# Fitting an antibody to the C-terminal strand of a putative monooxygenase

A strand that mixes aromatic and acidic side chains poses a threefold problem: a binder must cover the rings, find polar partners for the carboxylates and satisfy the exposed backbone. Here that strand, flanked by helices and loops, lay near the C-terminus of a putative monooxygenase from Roseisalinus antarcticus.

Target sequence: MEQPVEQRLVAKITAVPGKEAELGQMLTRLVTDTRSEEGCLRYDLYQDPDDAGTWIFVENWASYEIWQKHVNGPGFQAFKKAIVGIAATGPYKFDDFA

Starting antibody Fv: VH: QVQLVQSGAEVKETGESLNISCKVSGNSNTHYWVSWVRQMPGNGLEWMGRIYLRDSVTNYRPSFQGHVTISADKSTSTAYLQWRSLKASDTAMYYCARSLNIYIFSGDVVRSFGIWGQGTMVTVSS VL: EIVMTQSPLTLPVTPGAPASISCRSSQSLQLSSGDNLLDWYLQKPGQSPQLLIYLASQRFSGVPDRFSGSGSGTDFTLKISRVEAEDVGVYYCMQLYKGYDFGQGTRLEIK

Computed backbone of the complex, before any changes:
Amino acid sequence: MEQPVEQRLVAKITAVPGKEAELGQMLTRLVTDTRSEEGCLRYDLYQDPDDAGTWIFVENWASYEIWQKHVNGPGFQAFKKAIVGIAATGPYKFDDFA
Amino acid sequence: QVQLVQSGAEVKETGESLNISCKVSGNSNTHYWVSWVRQMPGNGLEWMGRIYLRDSVTNYRPSFQGHVTISADKSTSTAYLQWRSLKASDTAMYYCARSLNIYIFSGDVVRSFGIWGQGTMVTVSS
Amino acid sequence: EIVMTQSPLTLPVTPGAPASISCRSSQSLQLSSGDNLLDWYLQKPGQSPQLLIYLASQRFSGVPDRFSGSGSGTDFTLKISRVEAEDVGVYYCMQLYKGYDFGQGTRLEIK
Repeated sequence: MEQPVEQRLVAKITAVPGKEAELGQMLTRLVTDTRSEEGCLRYDLYQDPDDAGTWIFVENWASYEIWQKHVNGPGFQAFKKAIVGIAATGPYKFDDFA
Repeated sequence: QVQLVQSGAEVKETGESLNISCKVSGNSNTHYWVSWVRQMPGNGLEWMGRIYLRDSVTNYRPSFQGHVTISADKSTSTAYLQWRSLKASDTAMYYCARSLNIYIFSGDVVRSFGIWGQGTMVTVSS
Repeated sequence: EIVMTQSPLTLPVTPGAPASISCRSSQSLQLSSGDNLLDWYLQKPGQSPQLLIYLASQRFSGVPDRFSGSGSGTDFTLKISRVEAEDVGVYYCMQLYKGYDFGQGTRLEIK
């Protein structure tokens, strides 16, 4: 049986101009909801100090498969629908590369 | 931390076989593609094909299909590029590159070449 | 499959001056999401290529902010606001919408 390998990601999302506060509020709620999911080891939100409309997530999940369940799950899918017209770019998620 | 280390330079004759390697070190999983990219002397970059390390699924540029074989050994995290019979036109620098997986909003995965090996020079004399 | 055309092919630049490189594709690289599947790479003399820009406009980790990418669909531009000696090399655009195709490269030189 293979040992599960922790899935680590960084995500980047940028607000539509004028929607920065609204996006931030939605992202804060996403953090709270996501941290309660089984296998979520880390889900932290940071704001880019040089761009108030850009936010960074740092995510650790117990496995790739658990992370896939999250992204395909109802909570994240509802979030994706809710940010239409509020996020200009992203979320872009990057796995381990350095 | 993640590094791609390629096998050393090769000097070969037309008709000989060759297998060059690309070892991925520092990687914690096998959910990535390794691509091979050719650069003929004085020329630009040409994607040859790729392999998914987890299950060895391969894709080739049509012009390279049947001319080279791409394979992998996931237990050693090593990808290979193989010729059964070298031609003088195979003289080139060969790079491997590991995918940078970018998961975008649509759910698609975009696979840029985020990490590159140092290159393997192959010289084929006729 | 997708023809990528860069211009100019050689770009001599005075140190500190701006530089601009054009890349055009034979078909649109834009997904229905609006994302453009176009990368920029730099190959410095004697080195492996390195990723500079992904998704047409996003700087890769560690890339200085004097580099910027723009464009959509079939027309893309890489700009360097102030060229430095370390920027010498060959710049390639690459489409990744369907397979992978590089442009022919633009050699940036200091004069």

All structures and binding effects were computed rather than measured, and may be mistaken. Numbering is sequential along each chain. Antibody residues are marked VH or VL, and unmarked residues belong to the target.

CDR-H3 initially ran along the strand, with VH Y103 pairing backbone to backbone with K93, while VL helped cover Y92, F94 and F97. Each variant was made from the parent sequence, meaning the best design up to that point.

## The end of the strand and the tail

VH L100→Q put an amide in place of a CDR-H3 leucine that rested against F97. Predicted affinity held about steady, and the change was not kept. The glutamine hydrogen-bonded to the D95 backbone, but F97 lost both the leucine and VL F60, suggesting an even trade.

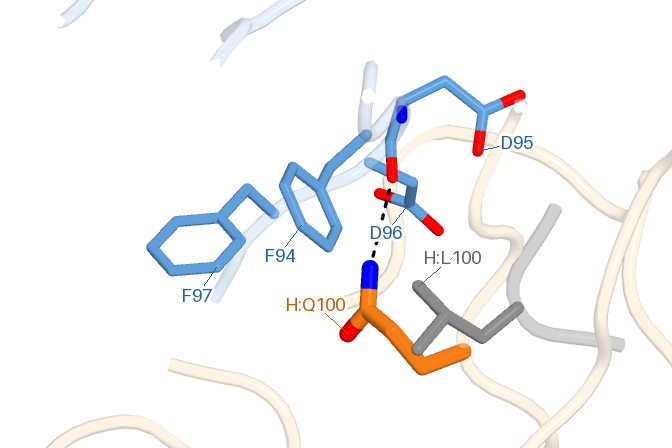
VH L100→Q beside F94, D95, D96 and F97, with the old side chain gray, the new one orange and target residues blue. Only one of the repeated predictions is pictured each time, with dashes for its possible hydrogen bonds; a bond that most other predictions lack is treated as absent in the text.

VL S61→T enlarged a CDR-L2 serine that only grazed F97. The calculation was indifferent, so serine stayed. Threonine found no lasting contact with the target.

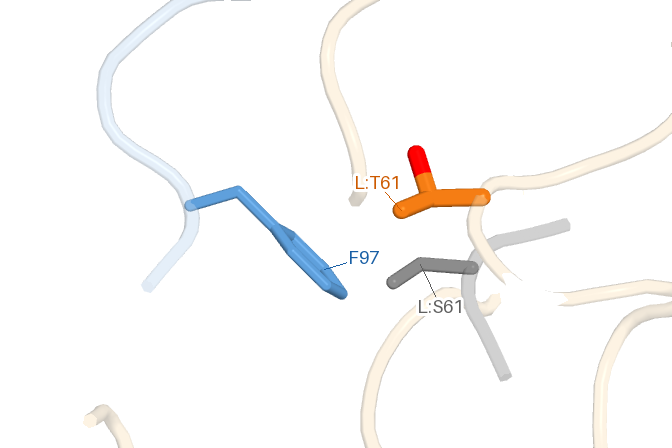
VL S61→T near F97.

In CDR-H1, VH S28→N replaced a serine hydrogen-bonded to D96. The variant came out level with the parent sequence and was set aside. Asparagine lay against V5 instead, apparently exchanging one modest contact for another.

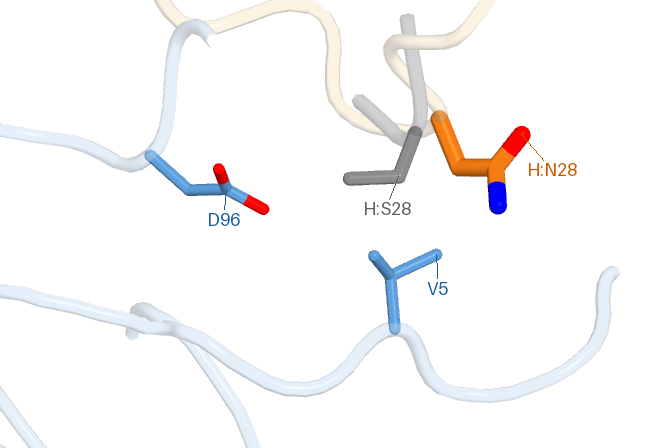
VH S28→N with V5 and D96.

VH N101→R introduced a long, positive side chain where asparagine had touched and hydrogen-bonded to D95. Predicted affinity fell. No reliable pose emerged, but arginine may have been too long to reproduce the close fit, despite its complementary charge.

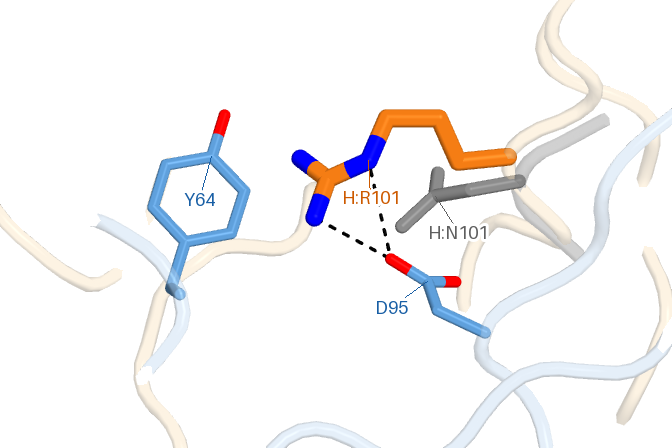
VH N101→R with Y64 and D95.

VH L100→Q + VH I102→V + VH G114→R altered the leucine on F97, an isoleucine on F94 and a glycine with no stable contact. The combination was neither favored nor disfavored, and was not adopted. Glutamine and valine both met F94, the new arginine bonded to the D96 backbone, and VH R98 gained a salt bridge to D96. Lost contacts with the helical residues Y64, E65 and I83 may have offset these gains.

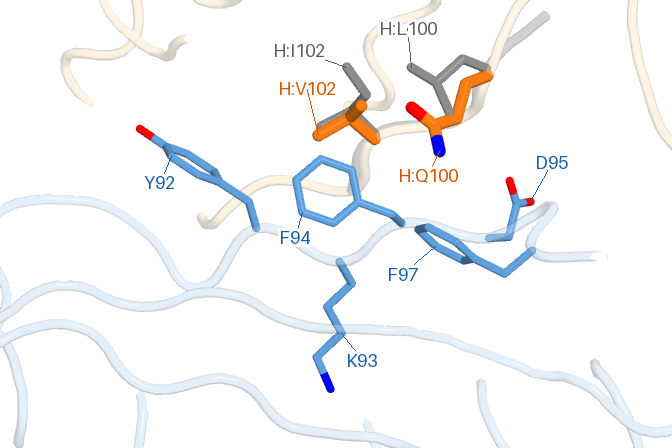
VH I102→V and VH L100→Q along Y92, K93, F94, D95 and F97.

VL S61→G removed the side chain that brushed F97. Predicted affinity hardly moved, and serine again remained. Glycine made no persistent contact, and VH Y103 lost its packing against D95. Together with the threonine result, this suggested that VL S61 contributed little.

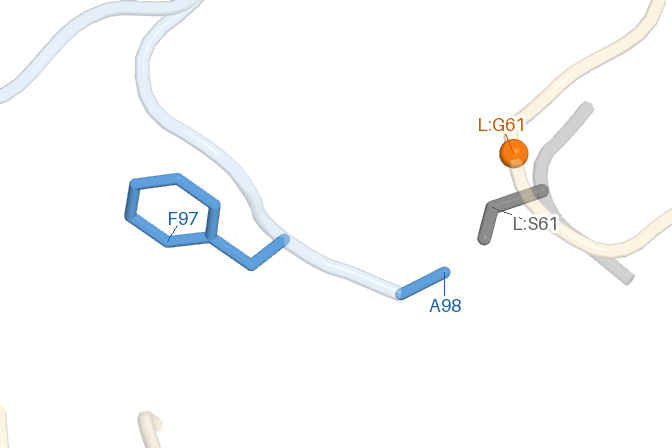
VL S61→G near F97 and A98.

## Around the ring of F94

VH L100→Q + VH G114→R + VL Y54→I changed the leucine on F97, the unengaged glycine and a framework tyrosine lying against F94. This variant was favored by the calculation and became the parent sequence. Isoleucine preserved the F94 contact, while arginine only skimmed D95 and D96. Glutamine bonded to the D95 backbone, and the VH N101 backbone gained hydrogen bonds to D95, although VL F60 let go of F97. Better pairing with the strand plausibly helped, but no single change could take the credit.

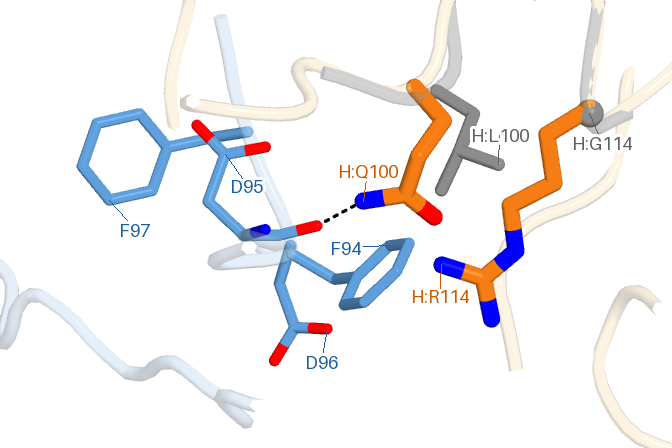
VH L100→Q and VH G114→R beside F94, D95, D96 and F97.

VH I102→F substituted an aromatic ring for the isoleucine on F94. Predicted affinity fell sharply. The complex could not be modelled with confidence; perhaps the ring was too bulky to fit against the strand.

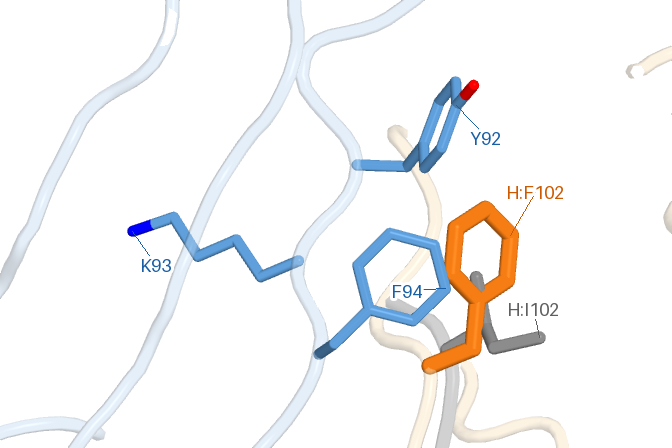
VH I102→F with Y92, K93 and F94.

VH I102→R placed a charge at that same F94 contact. The calculation strongly disfavored it. Again the pose was uncertain, but a long, charged side chain probably suited this nonpolar spot poorly.

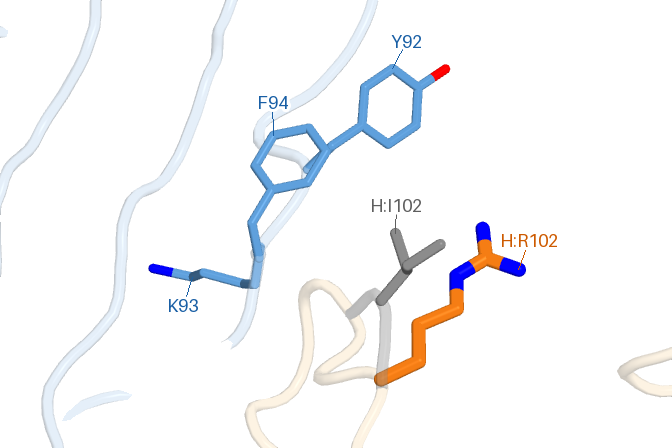
VH I102→R with Y92, K93 and F94.

## The N-terminal segment and Y92

VH N29→Y lengthened a CDR-H1 residue that scarcely reached V5. Predicted affinity rose, and the change was carried forward. Tyrosine lay against V5 and Q7 and hydrogen-bonded to Q7 and D95. Its ring likely spanned a gap that asparagine could not, adding packing while delivering a hydroxyl to polar partners.

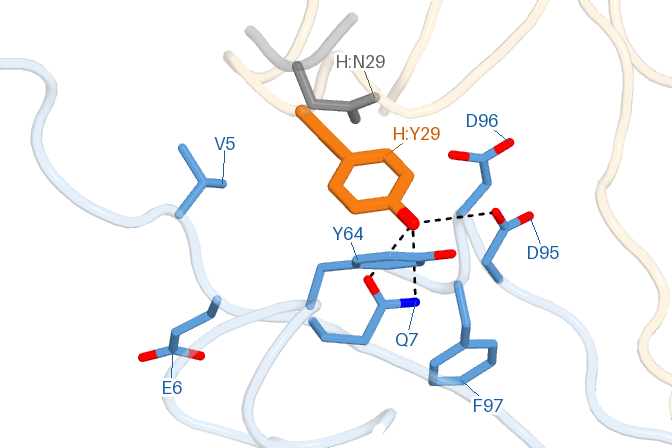
VH N29→Y among V5, E6, Q7, Y64, D95, D96 and F97.

In CDR-L2, VL L55→F replaced a leucine that leaned on Y92. This was disfavored by the calculation. Phenylalanine held no stable contact, so its rigid ring seemingly could not settle where leucine had.

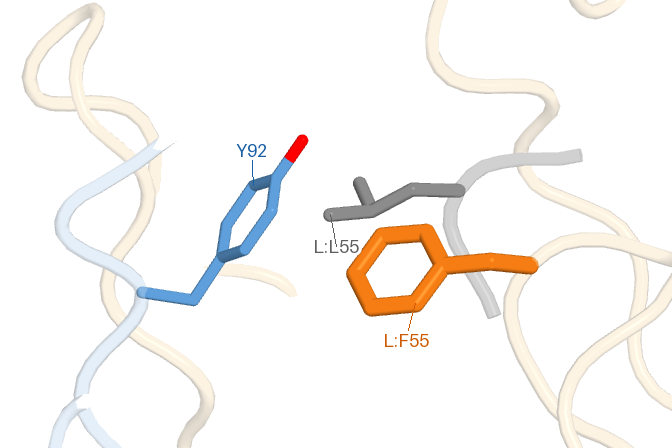
VL L55→F beside Y92.

VH I104→L moved the branch point of another side chain touching Y92. With predicted affinity essentially unchanged, isoleucine was retained. Leucine still covered Y92, which may explain the tolerance, although VH Y29 lost its bond to D95, VH Q100 its packing on F94 and VL Q58 its packing on Y92.

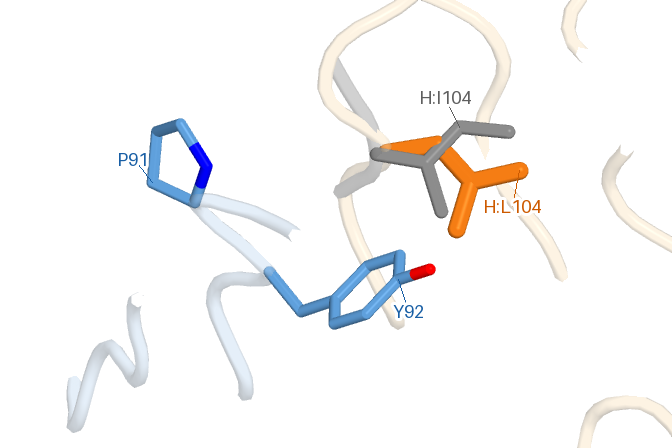
VH I104→L with P91 and Y92.

## The tip and flank of CDR-H3

VH G107→D added a carboxylate where glycine had lightly touched K80. The calculation showed no clear preference, and glycine stayed. Aspartate formed a salt bridge with K80, and VH K74 formed another with E2. Such pairs may only just repay the cost of stripping water from their charges.

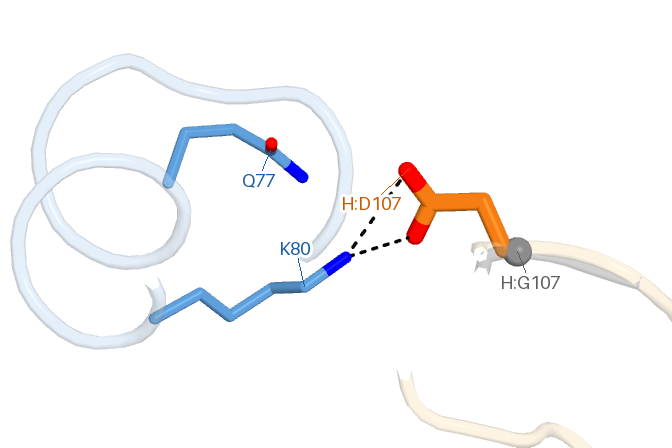
VH G107→D near Q77 and K80.

VH I102→T gave the isoleucine on F94 a smaller, polar replacement with similar branching. A large fall in predicted affinity followed, with no dependable pose. Valine, nearly the same shape as threonine, had been tolerated in an earlier combination, so the hydroxyl was the likely problem.

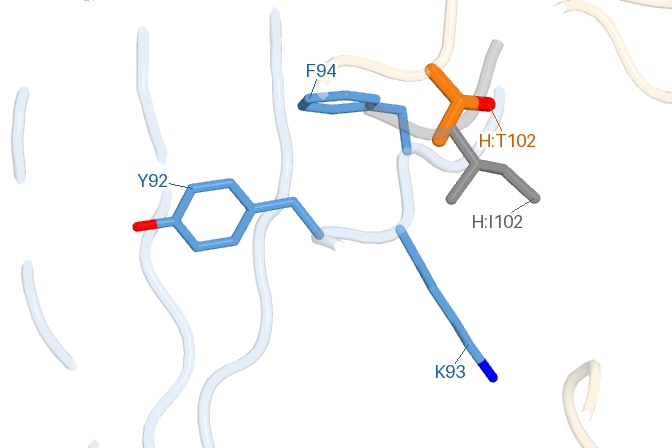
VH I102→T with Y92, K93 and F94.

VH G107→L put a hydrophobic side chain on the glycine that grazed K80. The variant was heavily disfavored. Leucine made only glancing contacts with V71, N72, Q77 and K80. Because aspartate had been tolerated, nonpolar bulk in largely polar surroundings seemed a likelier cause than the loss of glycine.

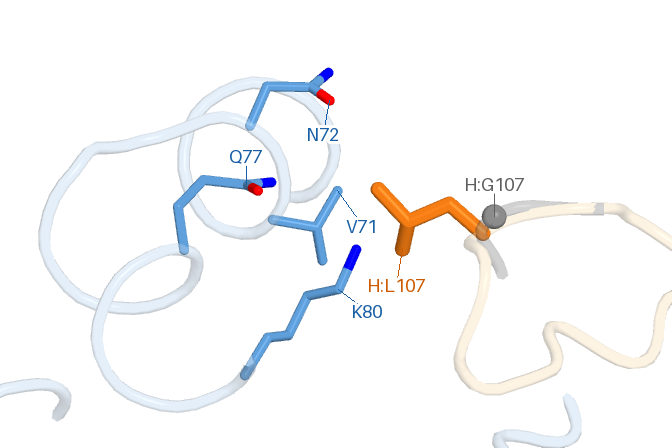
VH G107→L among V71, N72, Q77 and K80.

VH R98→L + VH I102→L + VH F105→Y replaced the arginine salt-bridged to D96, the isoleucine on F94 and a phenylalanine nestled among K80, I83, G90 and P91, whose backbone also bonded to K80. Predicted affinity fell steeply, and no trustworthy pose was found. The missing charge, shifted branch or added hydroxyl could each have contributed, but their effects could not be separated.

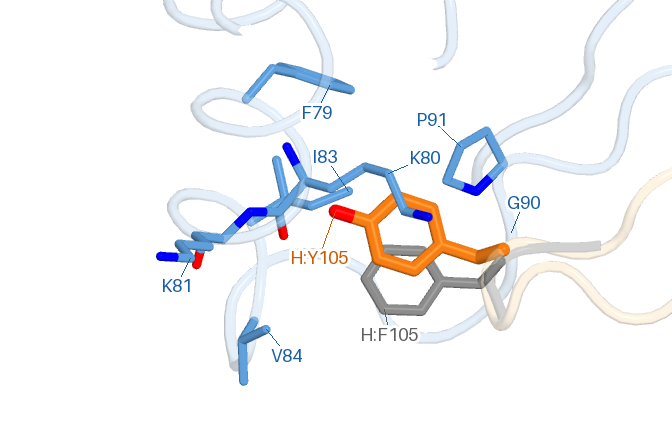
VH F105→Y, laid onto the pose of the parent sequence, among F79, K80, K81, I83, V84, G90 and P91.

## The base of CDR-H3

VH R114→N shortened the arginine, which by then hydrogen-bonded to the D96 backbone. The calculation disfavored the change. Asparagine kept that bond and added another to D96, while VL gained contacts with Y92 and K12. However, VH Y29 and VH Q100 lost hydrogen bonds to D95, which may have mattered more.

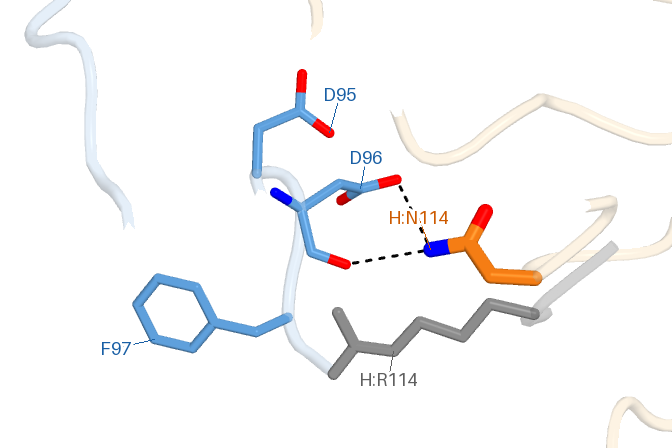
VH R114→N with D95, D96 and F97.

VH S99→N altered a serine with no lasting target contact. Predicted affinity rose, and the change was kept. Asparagine had no stable target contact either, so the contacts did not explain the gain.

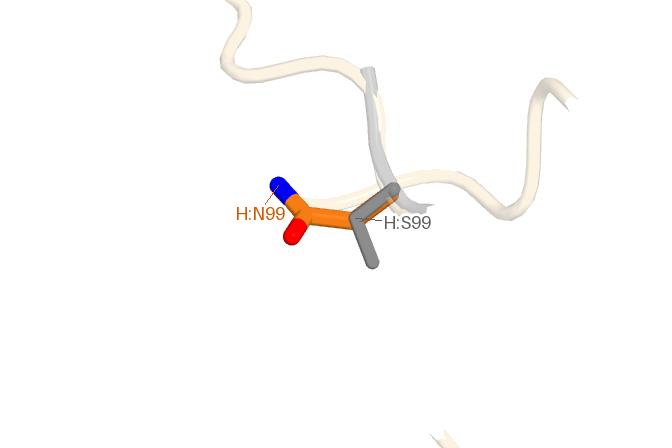
VH S99→N, with no target residue close enough to be drawn.

## What the site asks of a binder

The best design combined VH N29→Y + VH S99→N + VH L100→Q + VH G114→R + VL Y54→I. The calculation favored it over the start by a wide margin, and its interface was modelled with confidence.

Final sequence: VH: QVQLVQSGAEVKETGESLNISCKVSGNSYTHYWVSWVRQMPGNGLEWMGRIYLRDSVTNYRPSFQGHVTISADKSTSTAYLQWRSLKASDTAMYYCARNQNIYIFSGDVVRSFRIWGQGTMVTVSS VL: EIVMTQSPLTLPVTPGAPASISCRSSQSLQLSSGDNLLDWYLQKPGQSPQLLIILASQRFSGVPDRFSGSGSGTDFTLKISRVEAEDVGVYYCMQLYKGYDFGQGTRLEIK

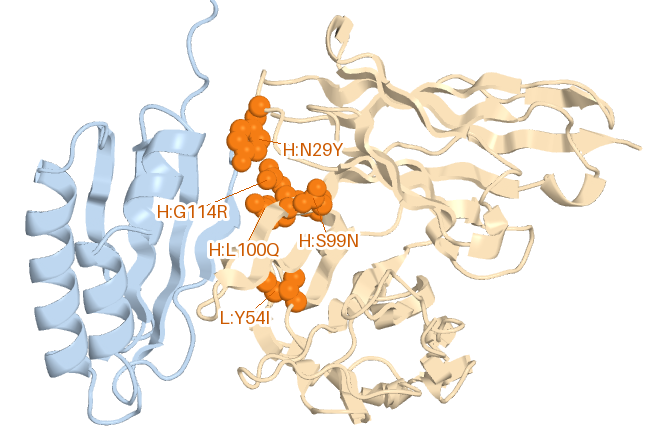
The whole final complex, with the target pale blue, the binder pale orange and side chains that differ from the start as orange spheres.

The predictions favored a CDR-H3 paired with the target strand through the backbones of VH N101 and VH Y103. Around the acidic D95 and D96, they favored a polar network: tyrosine at VH 29, amides at VH 100 and VH 101, and arginines at VH 98 and VH 114, with asparagine nearby at VH 99.

Against the aromatic residues, they favored aliphatic side chains: a compact, nonpolar, β-branched one at VH 102 for F94, and leucine at VL 55 with isoleucine or leucine at VH 104 for Y92. VH Y103 and VH F105 packed broadly, though neither was varied alone.

The changes to avoid, by these predictions, were aromatic or polar residues at VH 102, arginine at VH 101, leucine at VH 107, phenylalanine at VL 55, and shortening VH R114 to asparagine.